The site on the ApaG protein of Vibrio atlanticus poses a problem of mixed chemistry. It is built mostly from strands, where backbone groups available for hydrogen bonding lie among aliphatic side chains, arginines and acids. A binder has to cover the nonpolar surface while replacing the water it strips from the polar groups.

The target sequence is: MDISTPCIKCQVHSKYIEEQSEPSKNRYVFAYIITIKNLSKTTVQLMSRSWLITDSNGKQLTIEGDGVVGQQPVIEANDEYTYTSGTVIETPVGVMQGHYVMTDHKGIDFITEVDPFRLAIPNILN

The starting binder, a nanobody of 120 residues, is: EVQLVESGGGLVQPGRSLTLSCAASGFTVSDYVMGWYRQAPGKQRELVAAIKGSTKAYIDSVRGRFTISRDNAKNSIYLQMNSLRPEDTALYYCARGRGGMDFPLDVDYWGQGTQVTVSS

Numbering runs sequentially along each chain and follows no antibody scheme. Structures and outcomes alike are computed, so each verdict comes from a predicted interface and not from an assay.

At the start, binder K56 and Y58 in CDR2 and framework D60 pair their backbones with target E64, T62 and Q60. Beside them, binder S54 hydrogen bonds to the backbone of target D66, and binder T55 to target R49. From CDR3, D102 hydrogen bonds to target Y32 and S85, while P104 rests on target V88. Each round is compared with the reference, the best design so far.

Round 1 makes the mutations S54Y, T55Y, Y58L and D102M. This variant is predicted to be a far weaker binder than the reference. Bulky rings replace the small hydroxyl residues facing target D66 and R49, and methionine cannot reproduce the hydrogen bonds of binder D102. Either change could be costly, but the modelled pose is too uncertain to show new contacts, and no single mutation can be blamed.

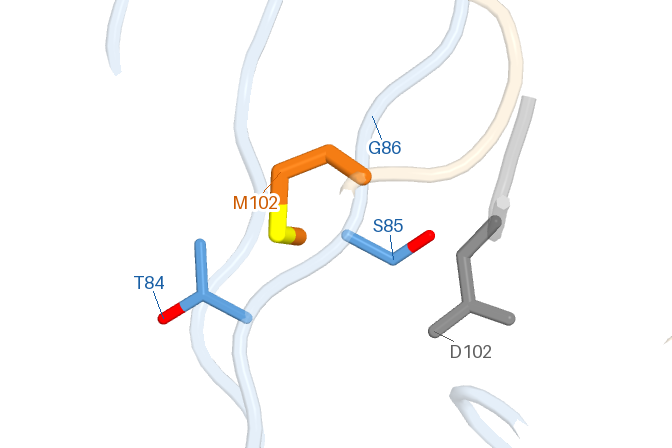
D102M near target T84, S85 and G86, with the old binder laid onto the new pose, the old side chain gray, the new one orange and target residues blue. Each close-up shows one of several predicted models, with close polar atoms joined by dashes; the description keeps to bonds found in a majority of the models.

Round 2 applies T55D, A57Y, Y58F and D106M, and predicted binding is greatly reduced. In the reference, these positions meet target R49, the L61 to I63 stretch and R27. An aspartate near target R49 looks attractive on charge alone, yet the variant has no reliable placement, so its contacts cannot explain the loss.

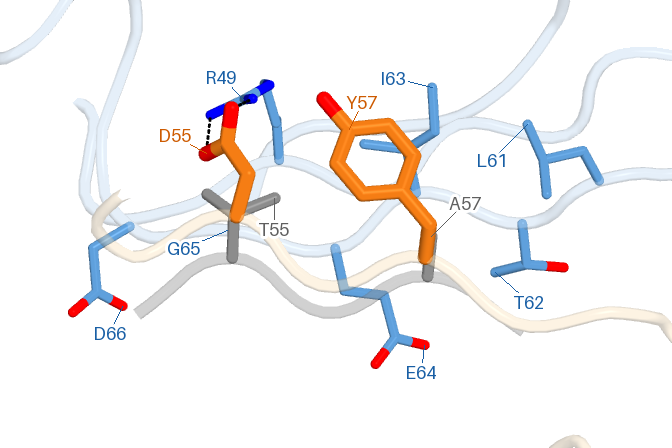
T55D and A57Y, with target R49 and the stretch from L61 to D66.

Round 3 tests S54T alone, and computed affinity relative to the reference stays level. Threonine retains the hydroxyl, and the residue still lies against target D66 and bonds to its backbone. Salt bridges appear from binder R63 to target E64 and from binder D106 to target R27, with no evident benefit. The starting design remains the reference.

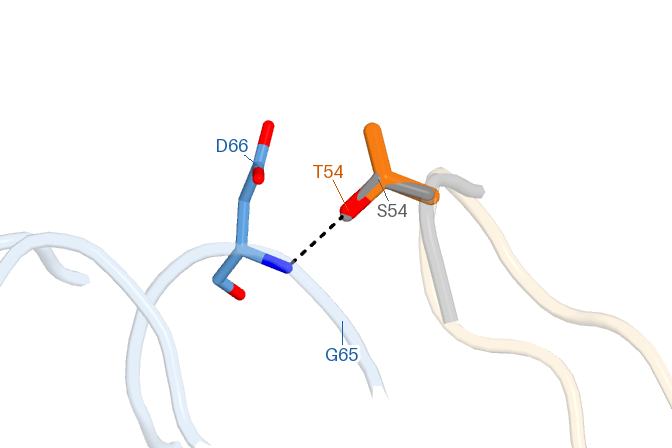
S54T beside target G65 and D66.

Round 4 pairs A57W with P104L. Versus the reference, this variant is predicted to be the weaker binder. Tryptophan contacts target L61 and I63, just as alanine does, and leucine reaches target R27 as well as V88. Elsewhere, binder D102 trades its hydrogen bond to target S85 for one to W51, and binder D106 no longer rests against target R27. The added bulk may shift neighbouring contacts, though the mutations cannot be judged separately.

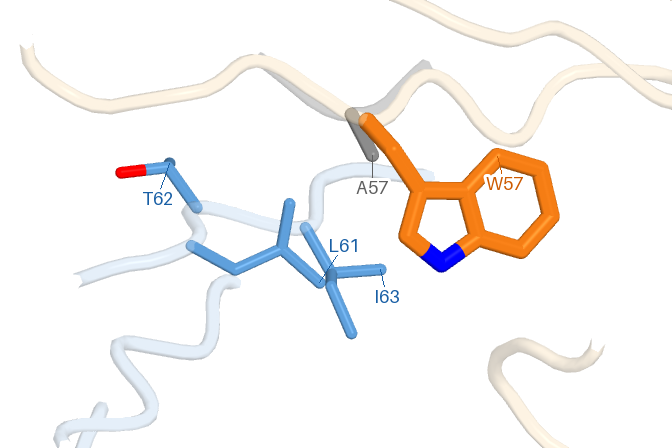
A57W beside target L61, T62 and I63.

Round 5 combines S54T and M101I. The variant is no different from the reference in predicted binding. Binder T54 keeps the contact with target D66, and residue 101 only grazes target I63 before and after. Binder D102 loses its hydrogen bonds to target Y32 and S85, perhaps offset by gains such as a salt bridge from binder R63 to target E64. The variant is set aside.

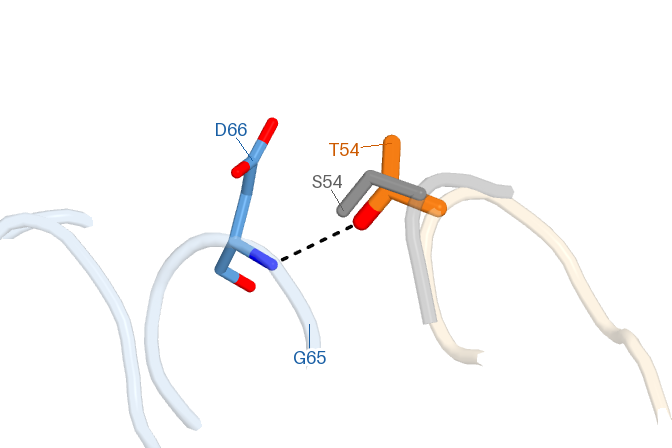
The S54T mutation, with target G65 and D66.

Round 6 applies Y32E and S54T to the binder, and predicted binding is enhanced. Binder residue 32, in CDR1, has no persistent target contact as either tyrosine or glutamate, and T54 meets target D66 as serine does. Since S54T alone is neutral, the gain plausibly comes from Y32E or from the pairing, but the contacts do not explain it. Both mutations pass into the new reference.

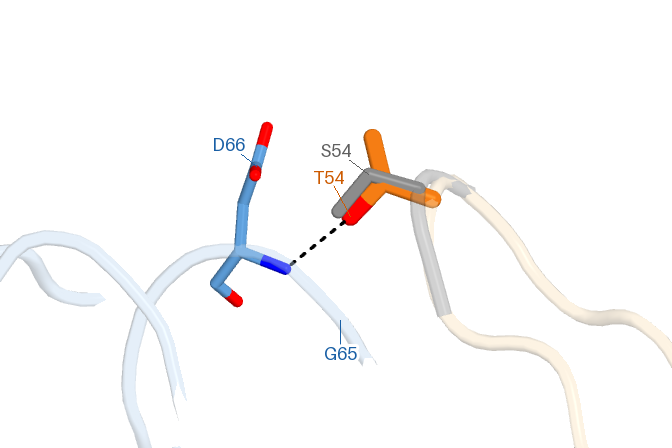
S54T next to target G65 and D66.

Round 7 tests P104A, for which computed affinity stays level. Proline sits against target V88, whereas alanine hardly reaches it. Binder M101 meanwhile gains a backbone hydrogen bond to target R49 and a contact with V69. The proline ring appears dispensable, but the reference is unchanged.

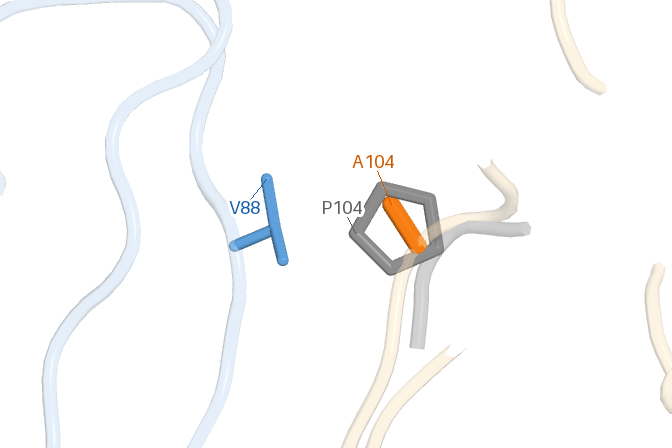
P104A beside target V88.

Round 8 tests F103L. Versus the reference, this variant is expected to be the stronger binder. Leucine gives up the ring's contact with target I63 and keeps the backbone hydrogen bond to T87. Binder D102 now lies against target Y32, and binder M101 engages target R49 and V69. The smaller side chain may let the loop settle better here, although the same M101 contacts bring no gain in round 7. F103L joins the reference.

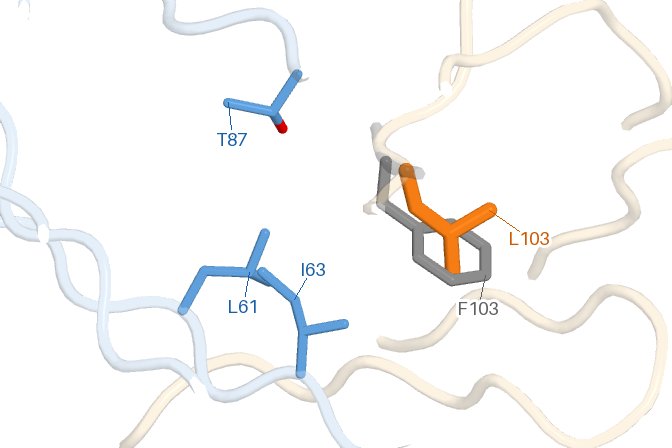
F103L with target L61, I63 and T87.

Round 9 tests D102L, and the variant is predicted to be a far weaker binder. In the reference, this aspartate forms a salt bridge with target R49, hydrogen bonds to target Y32, W51 and S85, and backbone bonds to G86 and T87. Leucine keeps none of these and only brushes target I63, while binder A57 comes away from target L61 and I63. Leucine is similarly branched but nonpolar, which suggests that the carboxylate anchors the loop.

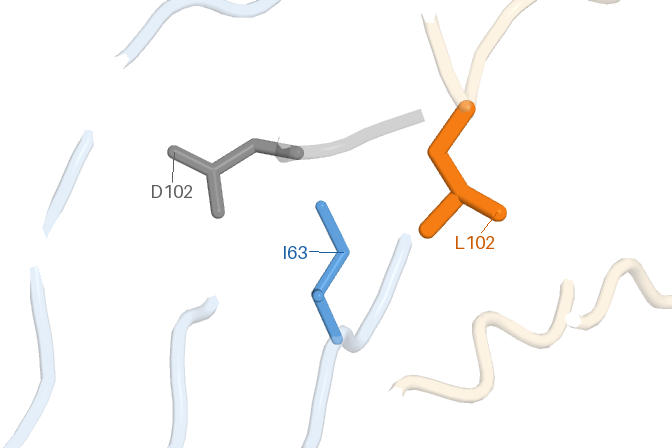
D102L and target I63, with the old binder laid onto the new pose.

Round 10 applies T54S, T55S, G100T and M101A, and predicted binding is slightly reduced. The serines preserve the bonds to target D66 and R49, and alanine preserves methionine's contacts with target R49 and V69. Binder T100 adds hydrogen bonds to the backbone of target G86 and T87, but binder L103 loses its own bond to T87. The new bonds may therefore come at the expense of an existing one. None of these mutations is carried forward from this round.

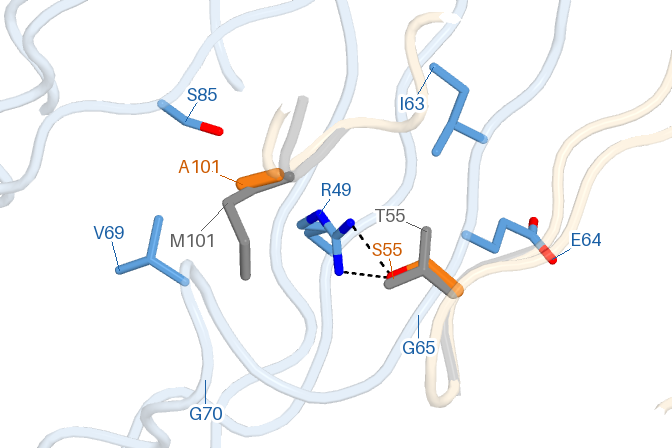
M101A and T55S, with target residues including R49, I63 and V69.

Round 11 brings together T55S, G97L, M101I and P104M, and computed affinity relative to the reference rises. Binder S55 keeps the hydrogen bond to target R49, and L97 makes no lasting target contact. Binder I101 and M104 touch the target more lightly than the residues they replace, and D102 loses its hold on target Y32. The gains lie elsewhere: binder L103 settles against target V29 and G86, and binder D60 against target Q60. A reseated CDR3 is a reasonable inference, with no single mutation earning the credit. All four enter the reference.

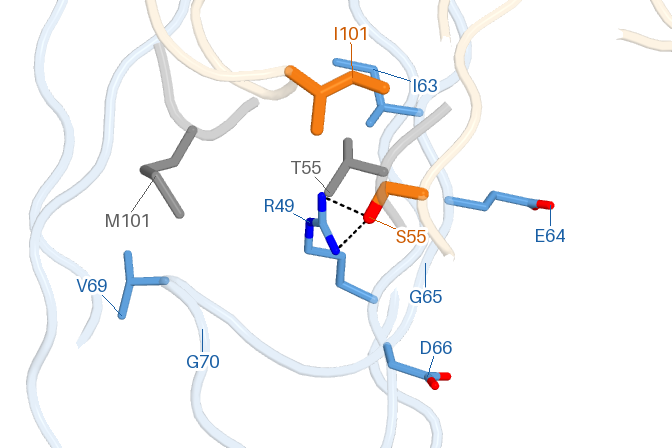
T55S and M101I, with target R49, I63 to D66, V69 and G70.

Round 12 makes T54K, S55N, A57S and L105Y. Versus the reference, this is predicted to be much the weaker binder. The mutations replace the hydroxyl residues facing target D66 and R49, put a polar group where alanine meets target I63, and enlarge a residue near target R27 and V29. Disruption of CDR2 is plausible, but there is no trustworthy pose to confirm it.

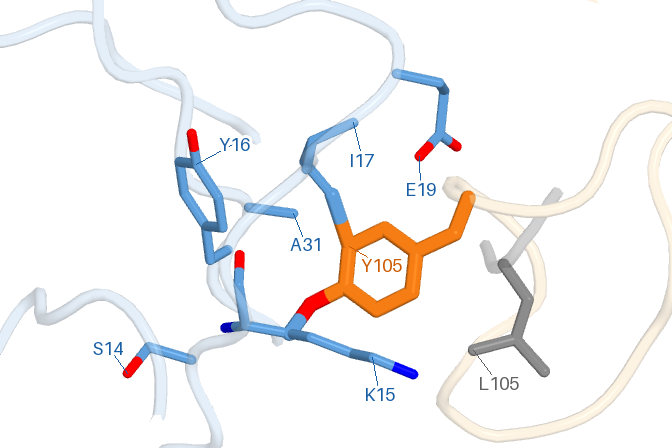
L105Y near target S14 to I17, E19 and A31, with the old binder laid onto the new pose.

Round 13 tests L105Y alone, and the variant is no different from the reference in modelled binding. Where leucine skims target R27 and V29, tyrosine lies against both and against Q20, whose backbone it hydrogen bonds. However, binder D106 loses its salt bridge with target R27, and binder L103 its contact with target V29, so the changes may cancel. The reference stands, and suspicion for round 12 falls more heavily on the CDR2 mutations.

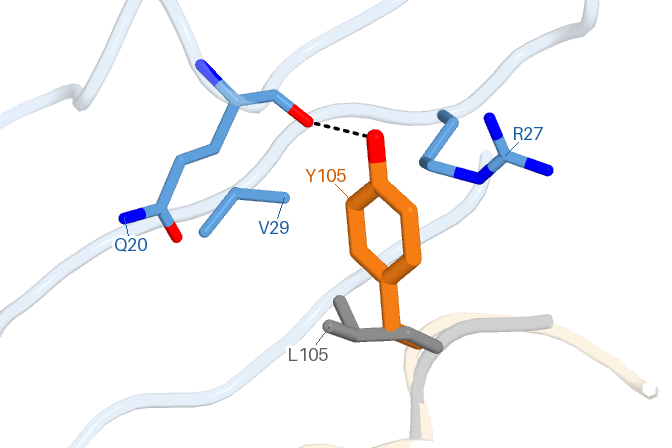
L105Y with target Q20, R27 and V29.

Round 14 applies K52Y, T54S, L97I and L103F, and predicted binding is maintained. Binder positions 52 and 97 have no regular target contact before or after, and S54 keeps the bond to target D66. Phenylalanine covers target G86 and T87 but gives up V29 and V88. Binder L105 takes up the V29 contact, which may compensate. The reference is retained.

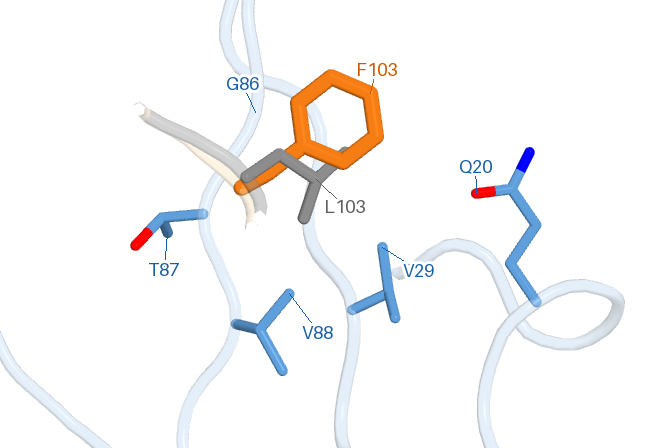
L103F with target Q20, V29 and G86 to V88.

Round 15 makes E32Y, T54S, L103N and D106E, and computed affinity falls slightly. Binder Y32 stays clear of steady contact, and S54 still meets target D66. Asparagine keeps only target G86 from the patch that leucine covers. Binder E106 preserves the salt bridge with target R27 but approaches the like charge of target E22. Lost nonpolar contact, repulsion and the reversal at position 32 could each contribute.

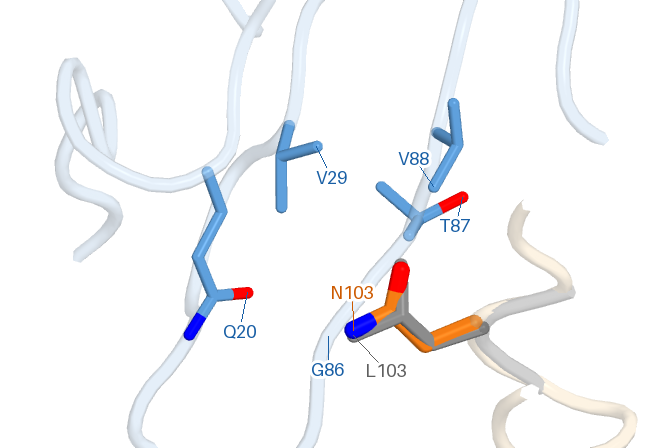
L103N with target Q20, V29 and G86 to V88.

Round 16 combines T54S, S55T, I101M and L103F. Versus the reference, the variant is expected to be the weaker binder. The bonds to target D66 and R49 persist, residue 101 stays marginal, and phenylalanine covers leucine's patch plus target Q20. Binder D106 moves near target E22, and binder D60 no longer rests against target Q60. These shifts may matter, but the mutated residues' own contacts do not explain the loss.

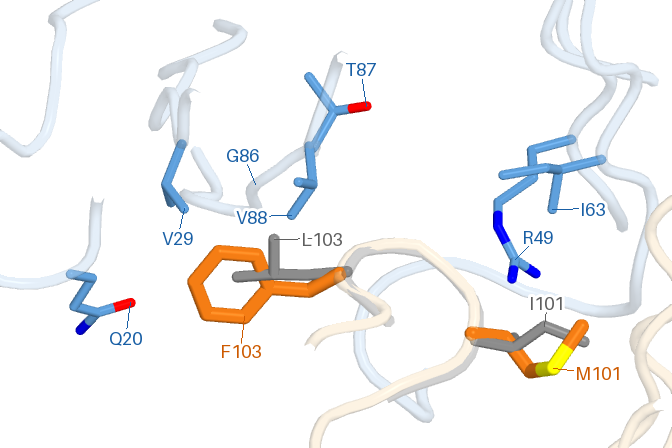
L103F and I101M, with target Q20, V29, R49, I63 and G86 to V88.

The best design overall is the reference from round 11: EVQLVESGGGLVQPGRSLTLSCAASGFTVSDEVMGWYRQAPGKQRELVAAIKGTSKAYIDSVRGRFTISRDNAKNSIYLQMNSLRPEDTALYYCARLRGGIDLMLDVDYWGQGTQVTVSS

It carries Y32E, S54T, T55S, G97L, M101I, F103L and P104M. Its interface is modelled with confidence, and it is predicted to bind far better than the start.

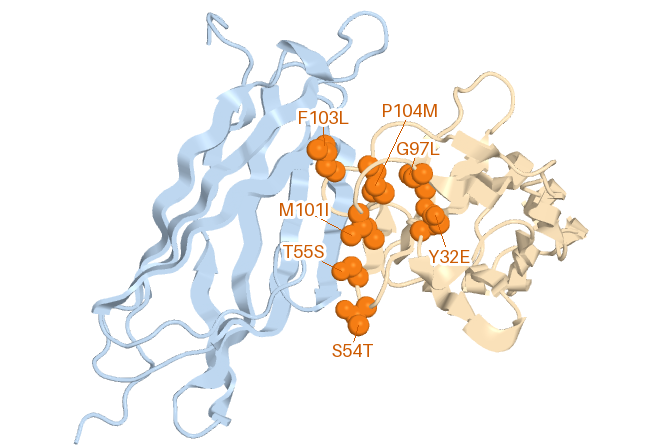
The whole final complex, with the target pale blue, the binder pale orange and side chains that differ from the start as orange spheres.

The predictions favor a binder that pairs its backbone at positions 56, 58 and 60 with target E64, T62 and Q60, supported by a salt bridge from binder R63 to target E64. Alongside, they favor serine or threonine at 54 and 55, facing target D66 and R49, and alanine at 57 against target I63. Every variant that departs from these small residues fares worse, though always with several mutations at once.

In CDR3, the clearest preference is aspartate at 102, opposite target R49. Position 103 suits a nonpolar side chain over target V29 and G86 to V88, with leucine ahead of phenylalanine in the isolated comparison, and binder D106 supplies a partner for target R27. Binder E32 and L97 belong to improved designs without steady contacts, so positions off the interface deserve attention too. The predictions argue against a nonpolar residue at 102, against bulk at the small CDR2 positions and, more tentatively, against bringing an acid close to target E22 or adding contacts that displace existing ones.